The target is the methanogenesis regulatory histidine kinase FilI from Methanothrix harundinacea.

Target sequence: RDRLLSASAAASYSLLVNYDIDQIIIDVLQLLGEAVEADRAYIFENQTVDGEVLMSQRYEWTKGEVEPQINNPVLQSLPYHPDSSTFYEIISRGRPYVGLVKDLPESERAYLAPQGIVSILIVPIFVEDRLWGFIGFDDCHRERFWSNGEISVLQVAAGSIGGAFIR

Starting nanobody, numbered sequentially along the chain: DVQLVESGGGLVQPGGSLRLSCAASGFTFSRYHMGWFRQAPGKEREFIGAISDSGGSTVYADSEKGRFTISRDNSKNTLYLQMNSLRPEDTAVYYCAASRFFTEQFEYDYWGQGTLVTVSS

In silico complex, binder last:
């Protein structure tokens, strides 16, 4: 859609030309979140501790009345649980993780449902061929369908974000 | 075994209407999201639209512009596609498909064999 393409282009340009990464990422999350009409947009960063990959939420944008999750300690150093969930396998291969929370495995529902999430889209962020983390979008009100067009544009935006994190 | 069987296709004049049905068996229909696709000769398969497992959400490809309506009856294990204002370019084999996920991105788990719709004067 033209609105999302315009937002993605503006986000990519801002990431290319600015050096204050923390503020620019929040602005990018707002721009993309508004363009897809999401309730939350956020970024998780991976850490490796003793050979285990953990994820931690680093940035968040929320729409109006939606409760922020940025200070939720459950979302810090959270393991992927690859033995009971395919989430890590899917996104580490560069694929989006998407759908209705009710359709997801219980291991993911345990973290997603208490946040009030009904529909979710996760797009991986790679830095130098490694899964650095991911960008996510929540719909907390509707069983939202995510089109291939929307996903493809957001995959390009995730690449621009990964490029910015190199420095 | 899982079956999806489309019916209701046939020859129709431009401007006409058709209602396609997709009868499901061999799985719990009410737990699956459903989609409609079509494939014209020599072209790639095209997404038409989808409906959530409960029927509470529907989505349509922009190309349909309000001419098509997707519905389902979970008590009859049946998916429907109402097509109005048909045009010659709607000529295609129409397929229903079932998925555990409400998205265009993932491959659908089950597919019907298709029903031919021909729109010509």
């Amino acid at each position: 859609r033209d609105r999302l393409l315009s937002a993605s282009a503006a986000a990519s340009y801002s990431l290319l030309v600015n050096y204050d990464i923390d503020q620019i990422i929040i602005d990018v999350l707002q721009l993309l979140g508004e363009a897809v009409e999401a309730d939350r947009a956020y970024i998780f960063e991976n850490q490796t501790v003793d050979g285990e990959v953990l994820m931690s939420q680093r940035y968040e944008w929320t729409k109006g009345e939606v409760e922020p999750q940025i200070n939720n300690p459950v979302l810090q150093s959270l393991p992927y649980h690859p033995d009971s969930s395919t989430f890590y396998e899917i996104i580490s291969r560069g694929r989006p993780y998407v759908g209705l929370v009710k359709d997801l495995p219980e291991s993911e529902r345990a973290y997603l449902a208490p946040q009030g999430i009904v529909s979710i889209l996760i797009v991986p962020i790679f830095v130098e061929d490694r899964l650095w983390g991911f960008i996510g979008f929540d719909d907390c009100h509707r069983e939202r369908f995510w089109s291939n067009g929307e996903i493809s544009v957001l995959q390009v935006a995730a690449g621009s974000i990964g490029g910015a994190f190199i420095r | 075994d899982v079956q999806l069987v489309e019916s209701g296709g046939g020859l129709v004049q431009p401007g006409g209407s058709l209602r396609l049905s997709c009868a499901a068996s061999g799985f719990t229909f009410s737990r699956y999201h459903m989609g409609w696709f079509r494939q014209a000769p020599g072209k790639e398969r095209e997404f038409i639209g989808a409906i959530s497992d409960s029927g509470g959400s529907t989505v349509y490809a922009d190309s349909e512009k309000g001419r098509f309506t997707i519905s389902r009856d979970n008590s009859k294990n049946t998916l429907y596609l109402q097509m109005n204002s048909l045009r010659p370019e709607d000529t295609a084999v129409y397929y229903c498909a079932a998925s555990r996920f409400f998205t265009e991105q993932f491959e659908y788990d089950y597919w019907g064999q298709g029903t031919l719709v021909t729109v010509s004067s």

All structures and binding effects described here are inferred by computation, not measured.

The first mutant, T103R+E104H in the binder's CDR3, is predicted to bind more weakly than the starting design. Neither molecule can be placed reliably on the target, so contacts cannot explain the difference. The starting design remains the baseline, the best design so far.

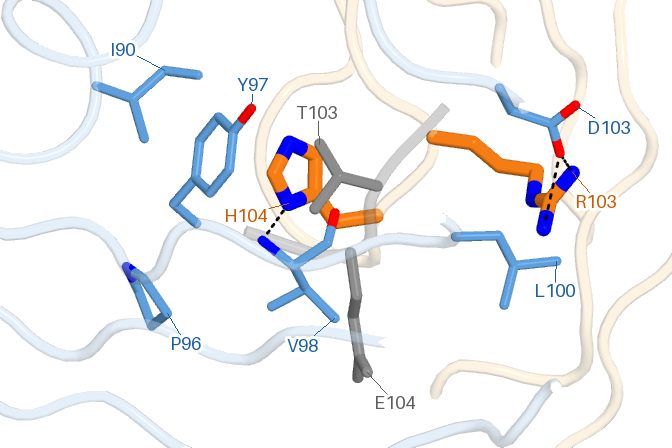
T103R+E104H near target I90, P96, Y97, V98, L100 and D103, with the old binder overlaid on the new pose, old side chains gray, new ones orange and target residues blue. Throughout, dashed lines are the polar contacts of just the one model drawn; the description keeps to bonds found in a majority of the models.

R100K+E104D, also in CDR3, is predicted to improve binding and becomes the baseline. The binder now has a well-defined pose: its D104 rests against target F145, S147 and N148 and hydrogen-bonds to the N148 backbone, while its K100 only grazes target D103. Aspartate is one carbon shorter than glutamate and may hold its carboxylate at a better distance from that backbone, although the two mutations share the credit.

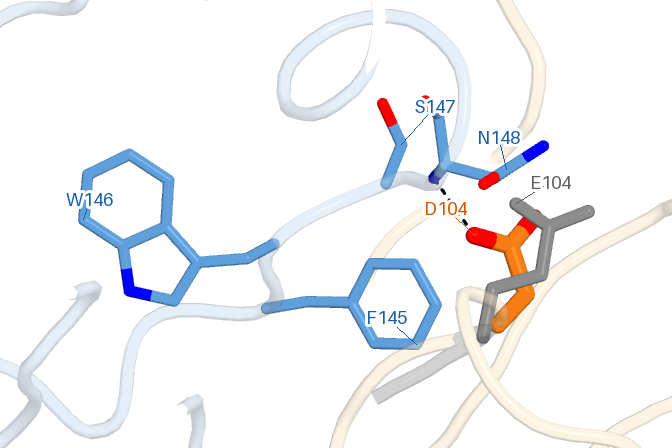
E104D beside target F145, W146, S147 and N148.

With H33Q in CDR1, the modelled interaction gets much weaker. Binder H33 hydrogen-bonds to target D103, and the mutant has no dependable pose. Glutamine can also donate hydrogen bonds, so the geometry of the histidine ring probably matters.

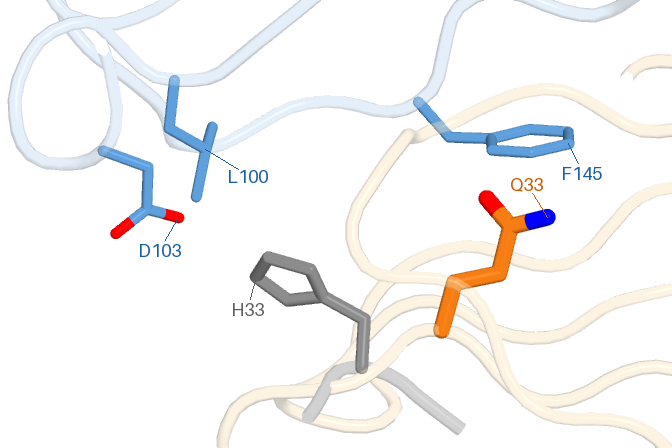
H33Q with target L100, D103 and F145.

A50S+D104E, spanning CDR2 and CDR3, brings a large predicted loss. In the baseline both binder residues lie against target F145, whereas the mutant's placement is uncertain. Serine may be too polar beside that ring, or glutamate too long for the bond to the target's N148 backbone.

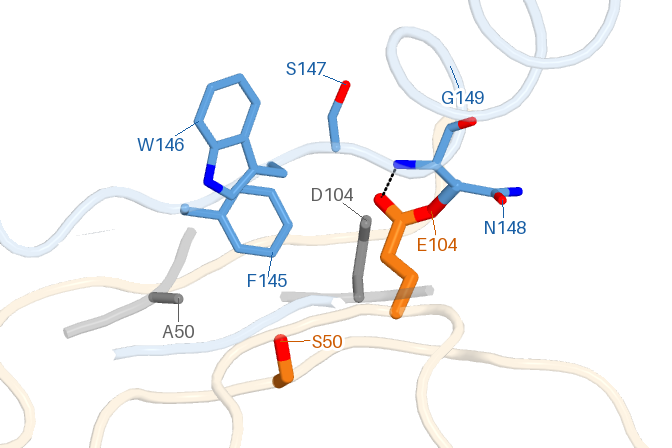
A50S+D104E alongside target F145, W146, S147, N148 and G149.

The CDR3 mutant F101K is far inferior by the score. Binder F101 makes only glancing contact with target V98, yet lysine leaves the pose unresolved. The contacts do not account for this; perhaps the ring supports the loop's shape.

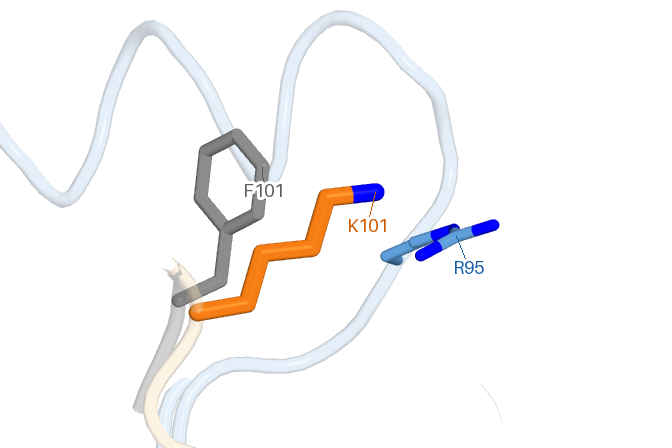
F101K near target R95, with the old binder overlaid on the new pose.

Next door, K100A is predicted to impair binding severely. Binder K100 scarcely reaches target D103, so contacts again say little about why the mutant cannot be placed. Longer-range charge attraction or an effect on loop conformation is possible.

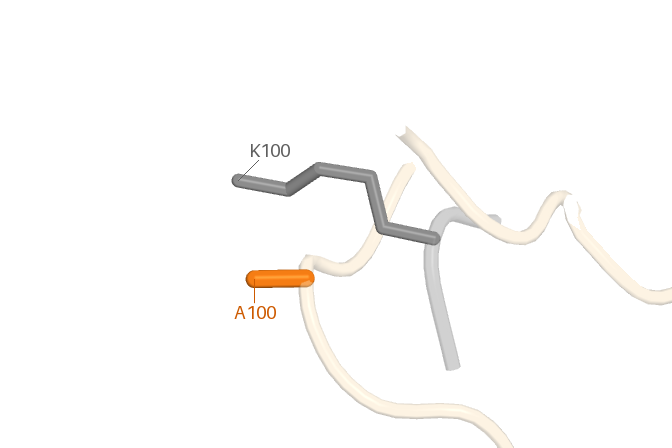
K100A, with no target residue close enough to draw.

Q105Y in CDR3 is predicted to bind much more tightly and is carried forward. Glutamine sits against target P96 and I151. Tyrosine keeps both contacts, adds target N148 and hydrogen-bonds to target Q155. Its broad ring plausibly covers the nonpolar proline and isoleucine better, while its hydroxyl reaches a polar partner on the helix.

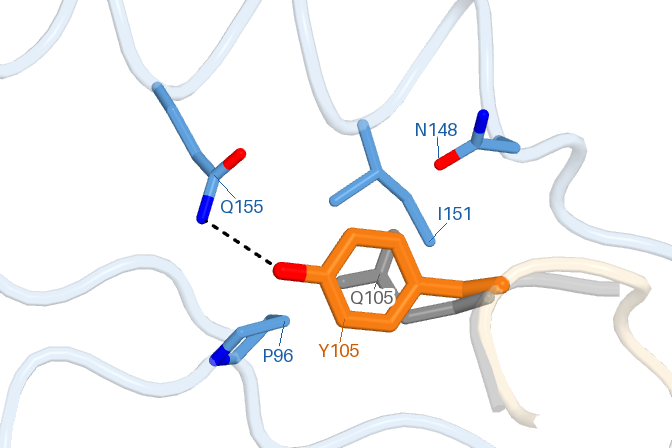
Q105Y among target P96, N148, I151 and Q155.

H33V+V59H+T103L changes one residue in each CDR and is far inferior to the new baseline by the score. Before the mutations, binder H33 touches target L100 and bonds to target D103, and binder V59 meets target F145. Binder T103 touches target V98 and hydrogen-bonds to the target's W146 backbone. No reliable pose remains afterward. Valine and leucine side chains cannot form those hydrogen bonds, which may contribute, but no single mutation can be blamed.

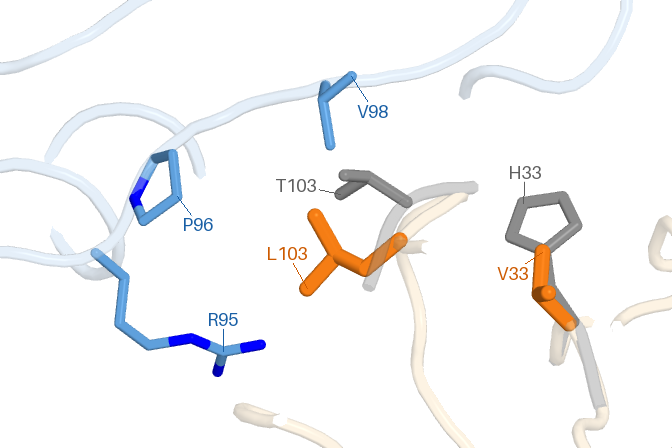
H33V and T103L near target R95, P96 and V98, with the old binder overlaid on the new pose.

For S54H+V59W+F102I, in CDR2 and CDR3, the predicted loss is large. Binder S54 only brushes target E143, and binder V59 contacts target F145. Binder F102 is more deeply engaged, lying against target L100, E143, R144 and F145, with a main-chain hydrogen bond to the backbone of target W146. The mutant's position is unclear. Isoleucine may cover too little of this patch, or the larger CDR2 side chains may crowd it.

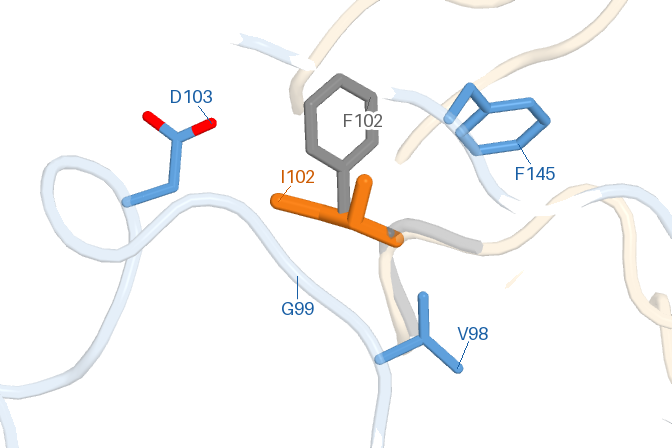
F102I near target V98, G99, D103 and F145, with the old binder overlaid on the new pose.

With V59Y+F102W+F106Y, in the same two loops, the modelled interaction gets stronger, and all three mutations enter the baseline. Binder Y59 keeps the contact with target F145 and extends to S147. Binder W102 still covers target L100, E143 and F145, giving up the R144 contact and the W146 bond but hydrogen-bonding to the E143 backbone. Binder Y106 stays against target V98 and adds hydrogen bonds to the backbone of P96 and V98.

Elsewhere, binder S57 shifts its bond from the backbone of target E143 to the side chain, binder D104 gains packing against target N148, and binder H33 loses contact with target L100. Each new side chain combines a ring with a hydrogen-bond donor, which seems to suit a surface mixing nonpolar groups and exposed backbone. Their separate contributions are unknown.

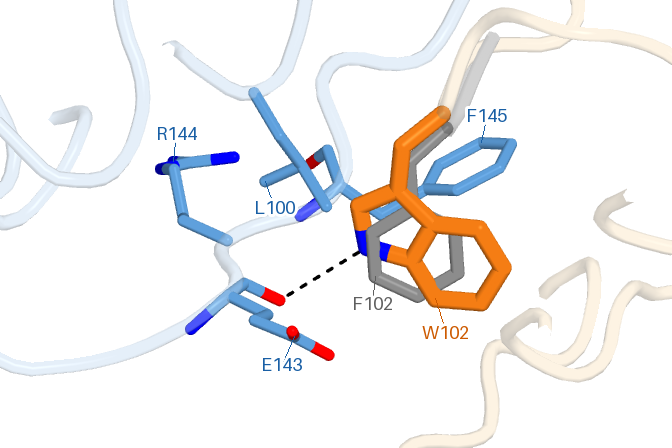
F102W beside target L100, E143, R144 and F145.

D53E+T103V+Y105I is predicted to bind far more weakly. In the baseline, D53 in CDR2 forms a salt bridge with target K102 while lying close to the like-charged target D103. The mutant has no trustworthy pose. A longer acid could upset that balance of charges, valine lacks the hydroxyl of binder T103, and isoleucine may not span target P96, N148 and I151 as binder Y105 does.

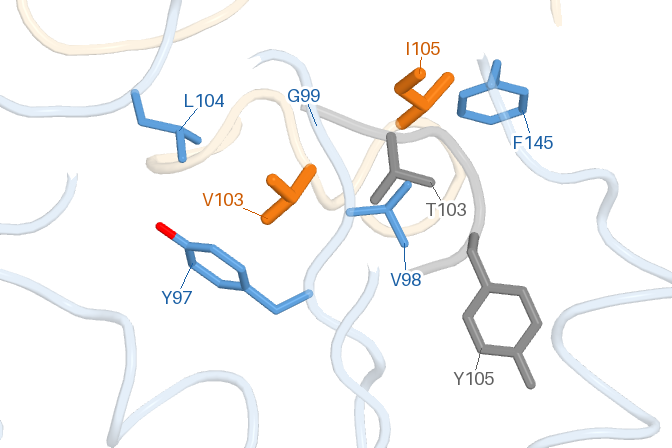
T103V and Y105I near target Y97, V98, G99, L104 and F145, with the old binder overlaid on the new pose.

D104L in CDR3 is predicted to impair binding greatly. Leucine is branched like aspartate, but its side chain cannot accept a hydrogen bond from the target's N148 backbone. The pose becomes uncertain, suggesting that this site needs polarity as well as shape.

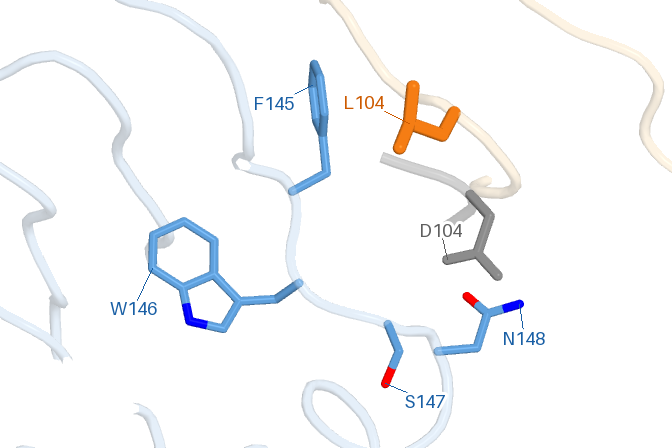
D104L with target F145, W146, S147 and N148.

T103R on its own makes the modelled interaction much weaker. Arginine still touches target V98, but the hydrogen bond to the target's W146 backbone disappears. Binder W102 also loses its packing against target E143, as does binder Y105 against target P96 and I151. New contacts from binder F101 to target Y97 and V98, and a new bond from binder D104 to target N148, apparently do not compensate. The long side chain seems to unsettle its CDR3 neighbours.

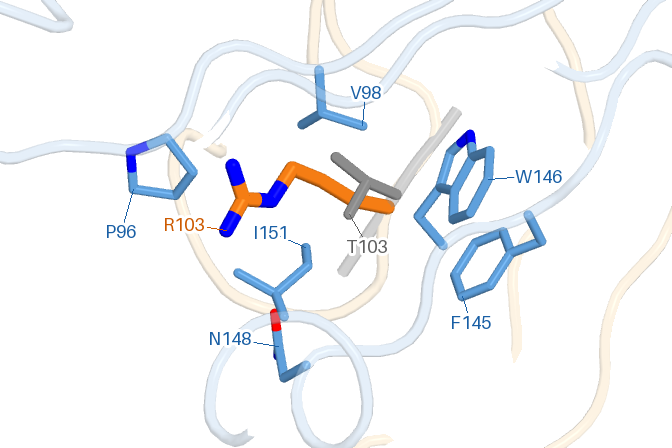
T103R among target P96, V98, F145, W146, N148 and I151.

T103V+D104N is far inferior by the score. Both CDR3 mutations roughly preserve size, yet the binder can no longer be placed with confidence. Removing a hydroxyl and a negative charge probably compromises the bonds to the backbone of target W146 and N148, though the two effects cannot be separated.

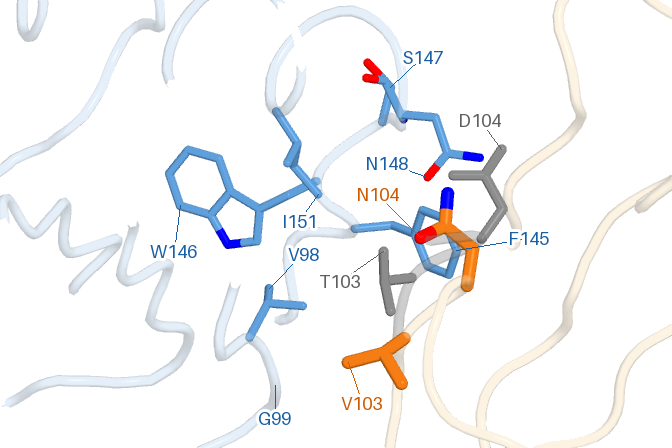
T103V+D104N near target V98, G99, F145, W146, S147, N148 and I151.

The best design overall carries V59Y+R100K+F102W+E104D+Q105Y+F106Y. It is far superior to the start by the score, and its interface is predicted with confidence.

Final sequence: DVQLVESGGGLVQPGGSLRLSCAASGFTFSRYHMGWFRQAPGKEREFIGAISDSGGSTYYADSEKGRFTISRDNSKNTLYLQMNSLRPEDTAVYYCAASKFWTDYYEYDYWGQGTLVTVSS

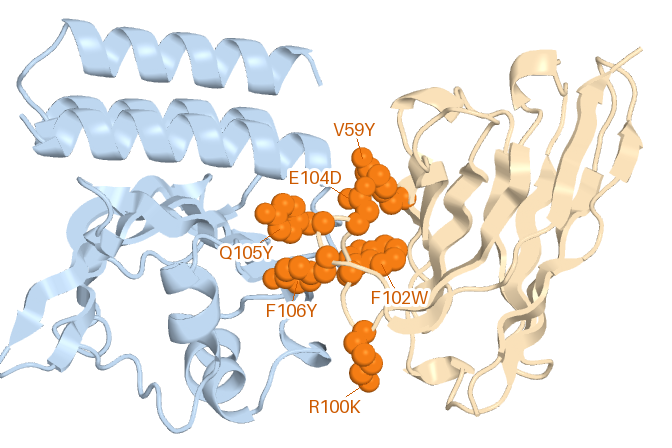
The whole final complex, with the target pale blue, the binder pale orange and side chains that differ from the start shown as orange spheres.

The predictions favor a binder whose CDR3 carries most of the interface, with short polar residues flanked by aromatic ones. Binder T103 and D104 bond to the target's loop backbone at W146 and N148. Around them, binder W102 covers target L100, E143 and F145, binder Y105 covers target P96, N148 and I151, and binder Y106 engages target P96 and V98. Outside CDR3, the binder's framework F47 joins A50 and Y59 around target F145, while binder H33, D53 and S57 supply polar partners for target D103, K102 and E143, respectively.

The predictions also favor keeping binder H33, K100 and F101, even though the latter two contact the target very little. They argue against bulky or nonpolar replacements at binder positions 103 and 104 and, less directly because other mutations came along, against exchanging the rings at 102 and 105 for isoleucine.